How does a small protein grip a surface where oily and aromatic side chains sit among charged ones and exposed loop backbone? Nonpolar groups gain from being covered, but any polar group buried with them gives up water and needs a new partner. That is the problem posed by this site on a helix-turn-helix domain-containing protein from Bacillales.

The target's sequence: MSKDVLNFPVMYSDPRLLGIFENTAQETREELTQASTFSDQAVQWMKKCVPSFFPTLQQTAEYFEISARTLQHKLKAENTSYNELSIRVRKELAMCYLKKRKYSIGDIAYLLSFSEPSAFHNAFKKWTGLTPGQYRSSINRPS

The starting binder, a 65-residue design that meets the target with two helices: SRIRFYKRQIKRVQEQFFLLFKRYRKAKKNGMTDEEERRFRRQYRMLERIQRQLLERLREERAAQ

Modelled complex:
Amino acid sequence: MSKDVLNFPVMYSDPRLLGIFENTAQETREELTQASTFSDQAVQWMKKCVPSFFPTLQQTAEYFEISARTLQHKLKAENTSYNELSIRVRKELAMCYLKKRKYSIGDIAYLLSFSEPSAFHNAFKKWTGLTPGQYRSSINRPS
Amino acid sequence: SRIRFYKRQIKRVQEQFFLLFKRYRKAKKNGMTDEEERRFRRQYRMLERIQRQLLERLREERAAQ
């Protein structure tokens, strides 16, 4: 066990994805002044949590200070579900992470709360028609 | 297995991030001092380092398979 933990990749230091503490005051004010649906607020919350964690239904309900049942009802009233929003957010963040060469595909899978890299691989292919590796290659082609 | 162990520890770190965020938002809502904010940032950076270490160890363990 001689691997040097001080050589952690800088990918976790991405300023855009650094997390809650960098953007809290400004971003909170922006969110309050926008006319946004509850679904939009839930999506914004999910995006703020990554890469620290990907929030579960229960955690998201707790953040909004409502029950999980009430959260599900609010999303259903907007013709969506927590699962649908979670897929949308994961897809968007996966594409963002894949543009940055410093993130390994395995790391992306775990940061987005997939149980295994193969699960991420299969889901991403379902969403885009390409594996994560194929997608990364297609956007990093030299001109 | 070691892979299962690291995945469980990553999950635990993610739960600690969630708890930290809840405490931060509550403290900010109630008028957080500069010292309290510095304390929250230190805790956040500690969790970030632990998560990076766990992900690196998980990657190493999978490569050894």
């Amino acid at each position: 066990m001689s691997k040097d933990v001080l050589n952690f990749p800088v990918m976790y230091s991405d300023p855009r994805l650094l997390g809650i503490f960098e953007n809290t005051a400004q971003e909170t004010r922006e969110e309050l002044t926008q006319a946004s649906t509850f679904s939009d607020q839930a999506v914004q919350w999910m995006k703020k949590c990554v890469p620290s964690f990907f929030p579960t239904l229960q955690q998201t309900a707790e953040y909004f200070e409502i029950s999980a049942r009430t959260l599900q009802h609010k999303l259903k009233a907007e013709n969506t579900s927590y699962n649908e929003l979670s897929i949308r957010v994961r897809k968007e963040l996966a594409m963002c992470y894949l543009k940055k060469r410093k993130y390994s595909i395995g790391d992306i899978a775990y940061l987005l709360s997939f149980s295994e890299p193969s699960a991420f691989h299969n889901a991403f292919k379902k969403w885009t028609g390409l594996t994560p590796g194929q997608y990364r290659s297609s956007i990093n082609r030299p001109s | 297995s070691r892979i299962r162990f690291y995945k469980r520890q990553i999950k635990r770190v993610q739960e600690q991030f969630f708890l930290l965020f809840k405490r931060y938002r509550k403290a900010k809502k109630n008028g957080m001092t500069d010292e309290e904010e510095r304390r929250f940032r230190r805790q956040y950076r500690m969790l970030e380092r632990i998560q990076r270490q766990l992900l690196e160890r998980l990657r190493e363990e999978r490569a050894a398979q």

All structures and binding outcomes here come from computation, and none is a measurement. Each mutant is made from the running best and compared with it.

## Position 25

What is the predicted consequence of R25H in the binder's first helix? Enhanced binding. The arginine only grazes target Y63, whereas histidine rests against it and forms a hydrogen bond. A compact polar ring plausibly suits that tyrosine, even though binder K7 loses its hydrogen bond to the backbone of target S115. This mutant becomes the running best.

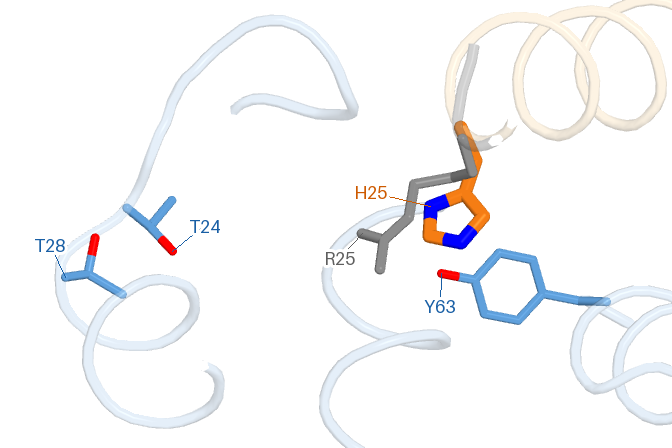
R25H near target T24, T28 and Y63, with the old side chain gray, the new one orange and target residues blue. In every panel, a dashed line is a polar contact in that particular model; the text goes by what most predictions agree on, which may be fewer bonds.

## Positions 10 and 58

Do I10L and L58I together raise affinity? Yes, predicted affinity improves. In the first helix, L10 reaches target Y110, which I10 does not consistently touch; in the second, I58 keeps the leucine's contact with that tyrosine. Binder K7 regains its backbone bond, Q51 gains one to target P51, and R62 meets target P117. Fuller nonpolar cover of Y110 may help, though neither swap is tested alone. Both are carried forward.

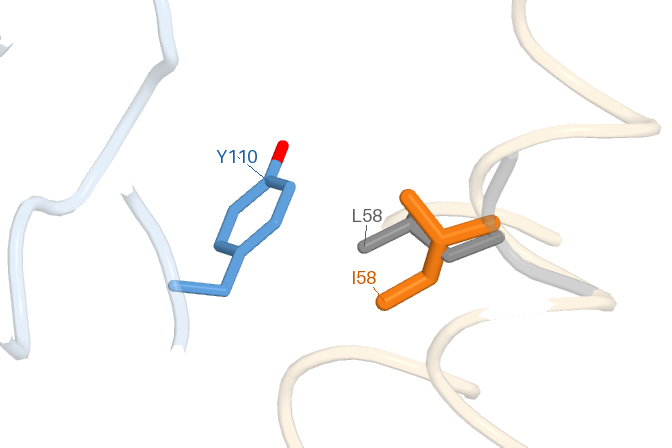
L58I beside target Y110, with the old binder laid onto the new pose.

## Positions 17 and 40

Is it true that F17L with F40M leaves binding unaffected? No, binding is expected to drop. Leucine keeps the phenylalanine's contacts with target S52 and F53, while M40 loses a marginal touch on target F21. Binder Y44 and Q51 also lose hydrogen bonds to target S52 and the P51 backbone, respectively. The smaller leucine may seat this loop less well, but M40 could contribute. Neither swap stays.

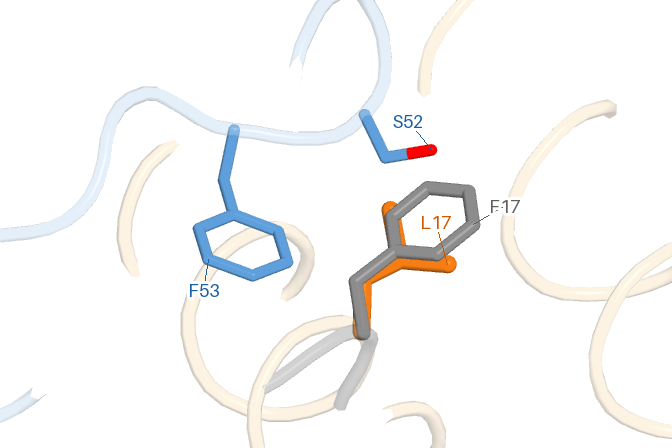
F17L beside target S52 and F53.

## Position 15

What does E15Q do to binding? It leaves predicted binding about the same. The first-helix glutamate has no lasting target contact, while the neutral glutamine hydrogen-bonds to target Q59 as the binder shifts. Such a bond may merely replace one to water. The running best keeps E15.

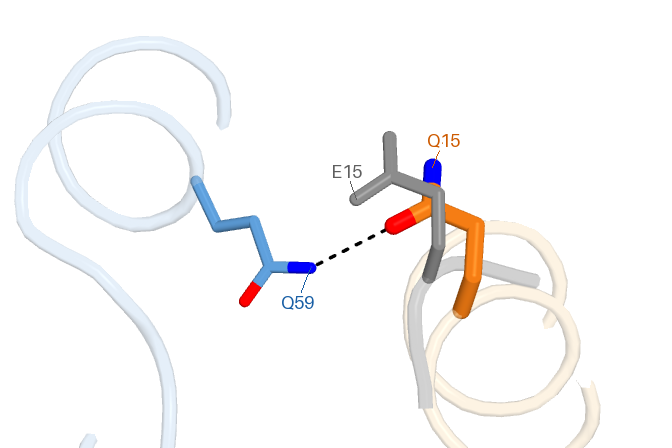
E15Q beside target Q59.

## Positions 18 and 59

Is F18Y with R59K a gain in affinity? No, the pair reduces predicted affinity. Y18 still lies against target F53 and Q59, and its hydroxyl turns the contact with target E62 into a hydrogen bond. K59, in the second helix, preserves the arginine's salt bridge to target D107. These contacts do not explain the loss, and both swaps are dropped.

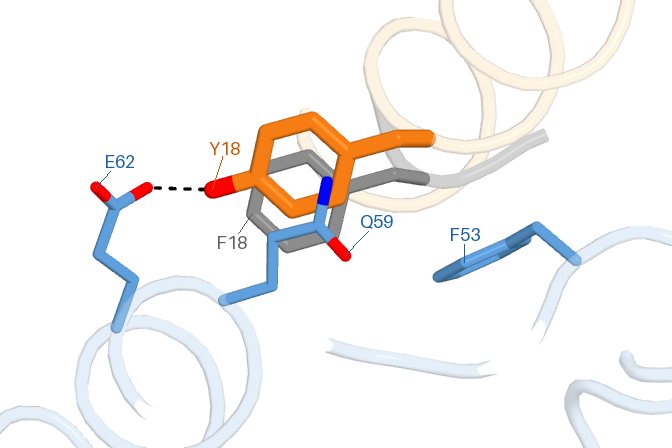
F18Y among target F53, Q59 and E62.

## Positions 22 and 25

Would K22M with H25K leave binding unaffected? No, binding is predicted to rise. Methionine gives up the lysine's salt bridge to target E62 but lies across both E62 and Y63. K25 retains the contact with target Y63, bonds to its backbone and forms a salt bridge with target E65, and the binder repositions. Lysine's carbon chain and charged tip seem suited to this mixed patch, although the credit cannot be divided. The pair enters the running best.

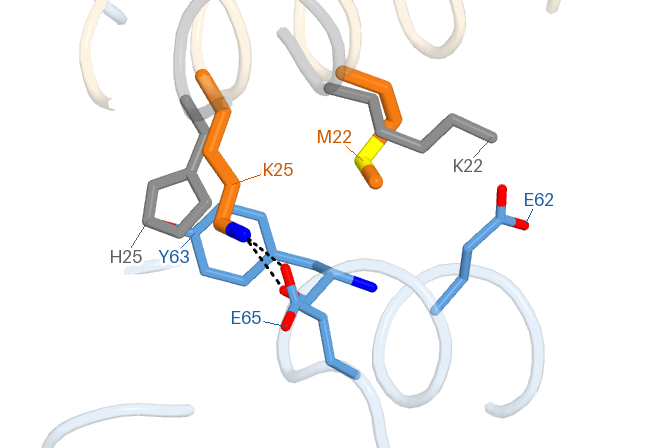
K22M and H25K beside target E62, Y63 and E65.

## Positions 44 and 51

How does binding respond to Y44M with Q51M, both in the second helix? Greatly reduced binding is predicted. The methionines still touch target F21 and S52, respectively, but Y44's hydrogen bond to target S52 is gone, as are Q51's to the backbone of target P51 and S52.

The binder moves and finds some new contacts, while its L10 leaves target Y110 and its own F21 leaves target S52 and F53. Polar anchors probably hold this loop in register, a job methionine cannot do. The mutant is discarded.

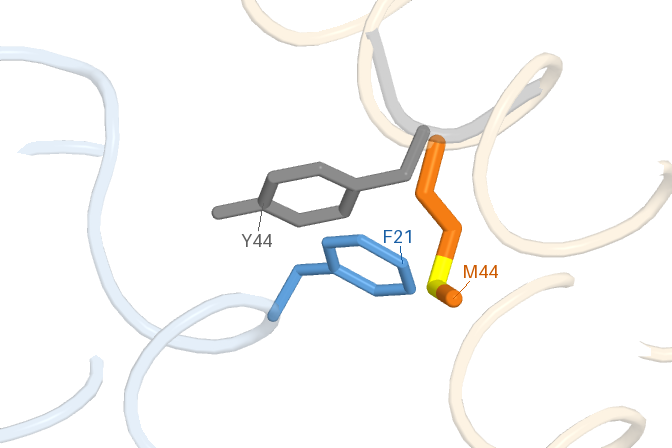
Y44M beside target F21, with the old binder laid onto the new pose.

## Positions 25 and 44

Do K25H and Y44H improve affinity? No, modelled affinity is about unchanged. In a shifted pose, H25 touches target Y63 but lacks the lysine's backbone bond and its salt bridge to target E65. H44 loses the tyrosine's contact with target F21 yet keeps the hydrogen bond to S52, hinting that this bond is the more useful of the two. The running best stands.

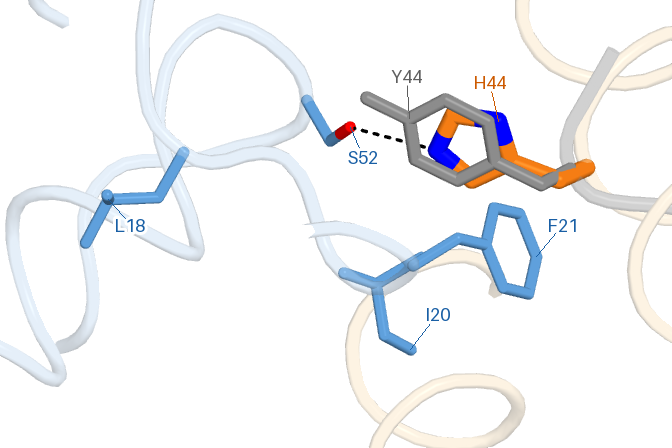
Y44H near target L18, I20, F21 and S52.

## Position 37

Is it true that E37F has no effect on binding? Yes, predicted binding is essentially unaffected. The second-helix glutamate just brushes target F21, whereas phenylalanine settles against it, with some movement of the binder. Extra aromatic contact here apparently adds little, and the swap is not kept.

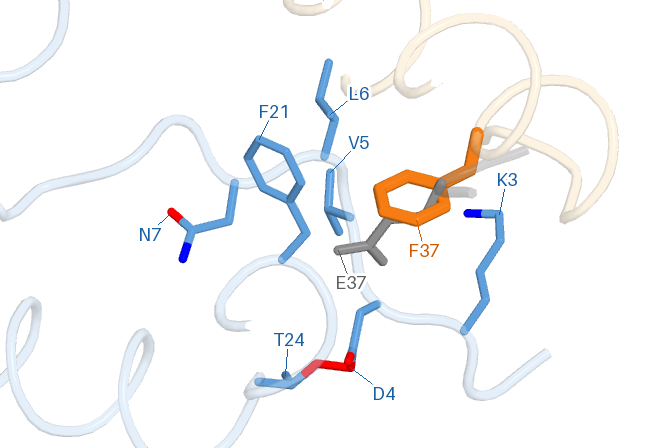
E37F near target F21, T24 and the stretch from K3 to N7.

## Positions 5 and 44

What follows from F5Y with Y44F? Reduced binding, by prediction. Neither residue at binder position 5 holds the target. F44 touches target L17 and F21 but has no hydroxyl for S52. As the binder shifts, its F21 also leaves target S52, and its E48 approaches the like-charged target D14. The missing hydrogen bond is a likely cause, though it is not isolated. Neither swap is retained.

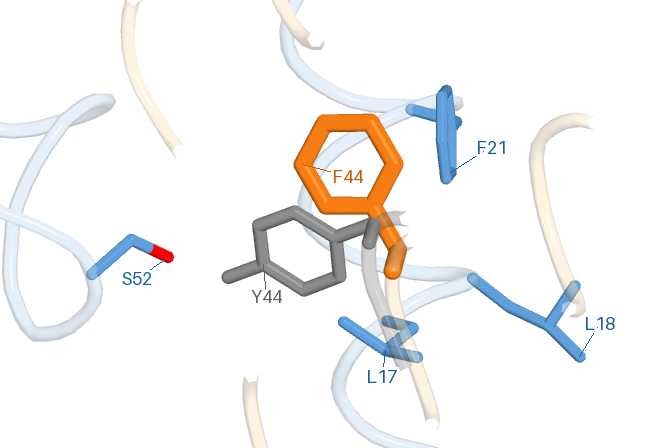
Y44F among target L17, L18, F21 and S52.

## Positions 24 and 49

Is Y24R with R49W a gain-of-affinity pair? No, computed affinity stays about level. R24, in the first helix, loses the tyrosine's contacts with target I20 and F21. In the second, W49 reaches target F8 where the arginine had no regular partner, and the pose changes. One nonpolar contact may offset the other, or neither may matter much. The running best is unchanged.

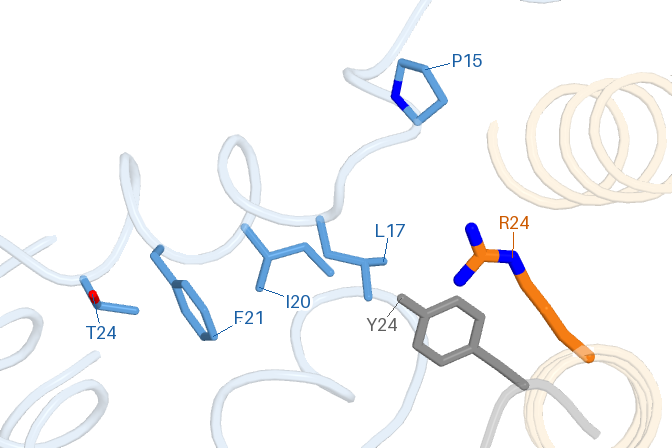
Y24R near target P15, L17, I20, F21 and T24.

## Positions 41 and 49

Would R41V with R49H leave binding as it is? Yes, essentially so, in the prediction. With the binder repositioned, V41 keeps the arginine's contact with target F21 and adds L17, while position 49 stays free of the target. This nonpolar patch seems to accept valine as readily as arginine's carbon chain. Neither swap goes forward.

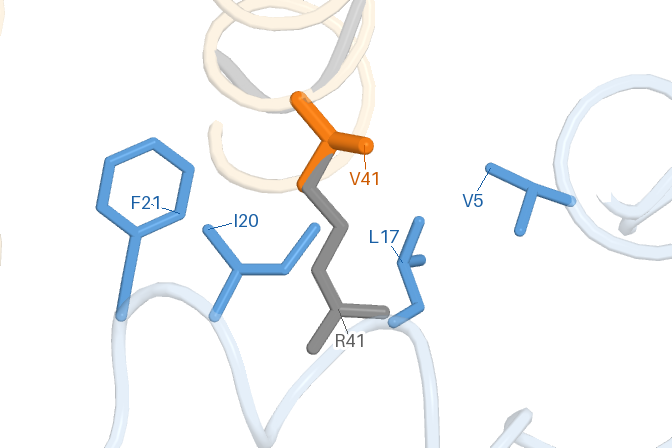
R41V near target V5, L17, I20 and F21, with the old binder laid onto the new pose.

## Positions 18 and 53

What is the consequence of F18R with Q53K? Predicted binding falls sharply. R18 still touches target F53 and Q59 and forms a salt bridge with E62, but loses the phenylalanine's contact with W45. Binder position 53 makes no stable contact either way. The binder is displaced, its F17 leaves target F53, and its Q51 loses the bond to the target S52 backbone.

Together with F18Y, this suggests that a polar partner for target E62 is a poor trade for a plain aromatic ring, though both mutants carry a second swap. The pair is set aside.

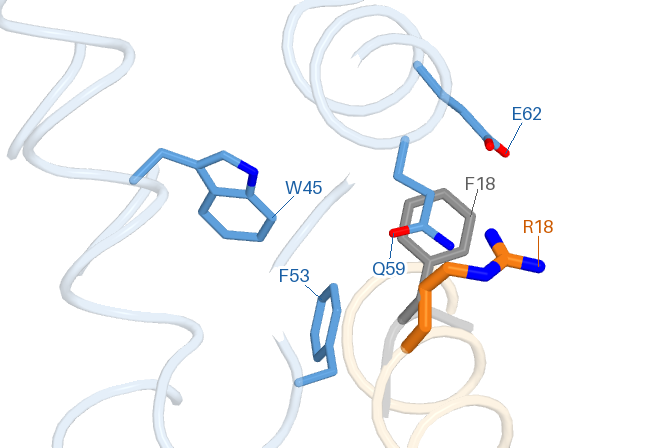
F18R among target W45, F53, Q59 and E62.

## Positions 6 and 50

Do Y6A and I50V increase affinity? No, expected affinity is about the same. Neither binder position engages the target before or after, which probably explains why smaller side chains are tolerated. The pose moves and binder K7 loses its bond to the target S115 backbone, at no evident cost. The running best stays.

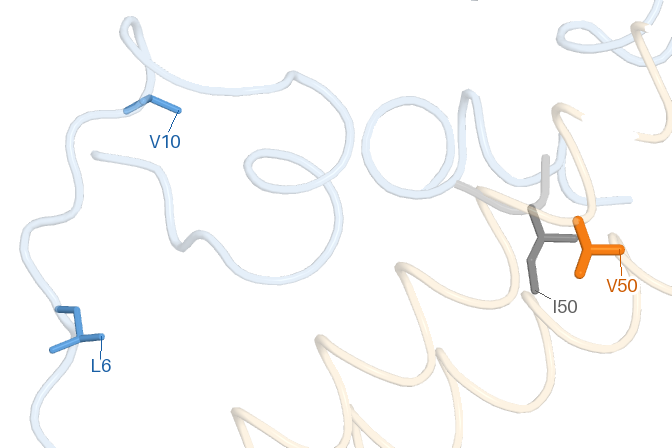
I50V near target L6 and V10.

## Position 21

Is it true that F21A in the binder leaves binding unaffected? No, the model has binding drop. This first-helix phenylalanine nestles among target I20, W45, C49, S52 and F53. Alanine only skims target I20 and F21, and the binder shifts. As the only swap, it ties the loss to this position, most likely because a methyl group cannot fill the largely nonpolar hollow. The phenylalanine is kept.

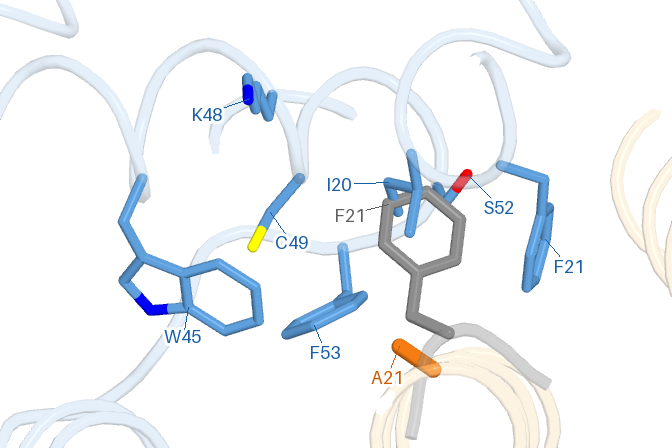
Binder F21A among target I20, F21, W45, K48, C49, S52 and F53.

## Positions 42 and 44

How do R42M and Y44L affect binding? They reduce it in the prediction. Binder position 42 has no firm target contact as either residue. L44 lies against target L17 and F21 but cannot hydrogen-bond to S52. In the altered pose, binder E48 meets target L17 and M22 leaves target E62. As with methionine and phenylalanine at 44, nonpolar contact seems not to replace the lost bond. Both swaps are dropped.

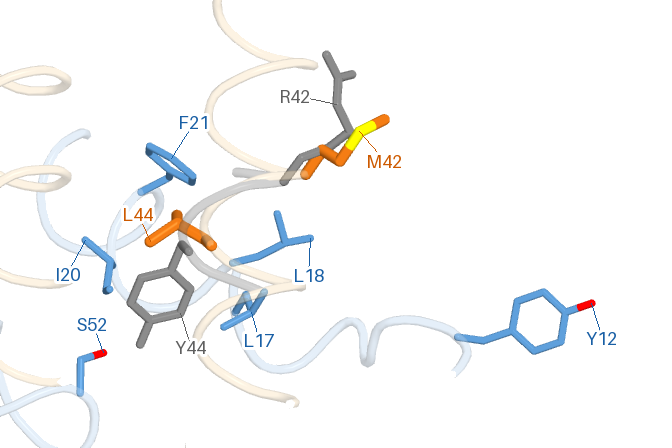
Y44L and R42M near target Y12, L17, L18, I20, F21 and S52.

## Positions 41 and 42

Is R41K with R42A a gain in affinity? No, predicted affinity is roughly unchanged. The binder shifts, K41 lacks the arginine's contact with target F21, and position 42 remains unengaged. Along with R41V, this suggests that the contact at 41 is dispensable. The running best is retained.

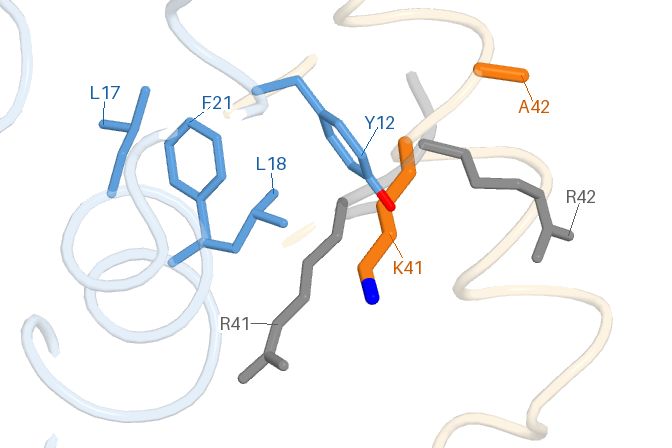
R41K and R42A near target Y12, L17, L18 and F21.

## The resulting design

The best design overall is the K22M and H25K mutant, which differs from the start by I10L, K22M, R25K and L58I. It is predicted to bind far better than the starting binder, with a confidently modelled interface.

Its sequence: SRIRFYKRQLKRVQEQFFLLFMRYKKAKKNGMTDEEERRFRRQYRMLERIQRQLLERIREERAAQ

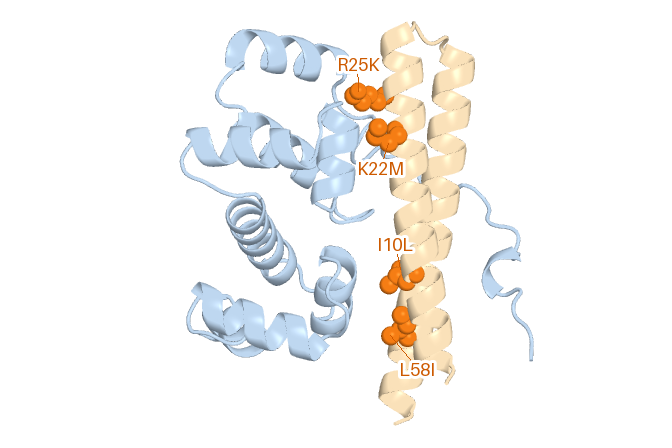
The whole final complex, with the target pale blue, the binder pale orange and side chains that differ from the start as orange spheres.

What does this target want from a binder? The predictions favor phenylalanines at binder positions 17, 18 and 21, gathered around target F53, with the latter two reaching W45. The evidence is cleanest for 21, the only one changed alone. They also favor polar anchors on the target's P51 and S52: glutamine at binder position 51, and tyrosine or perhaps histidine at 44.

On one flank, the favored design sets methionine at 22 and lysine at 25 against target E62, Y63 and E65, with histidine a workable alternative at 25. On the other, aliphatic side chains at 10, 55 and 58 cover target Y110, beside a salt bridge from binder R59 to target D107.

The predictions argue against shrinking binder F21, adding polarity at 18, or putting nonpolar residues at 44 and 51, though most of that evidence comes from paired swaps. Extra contacts from binder positions 15, 37, 41 and 49 bring no clear predicted gain.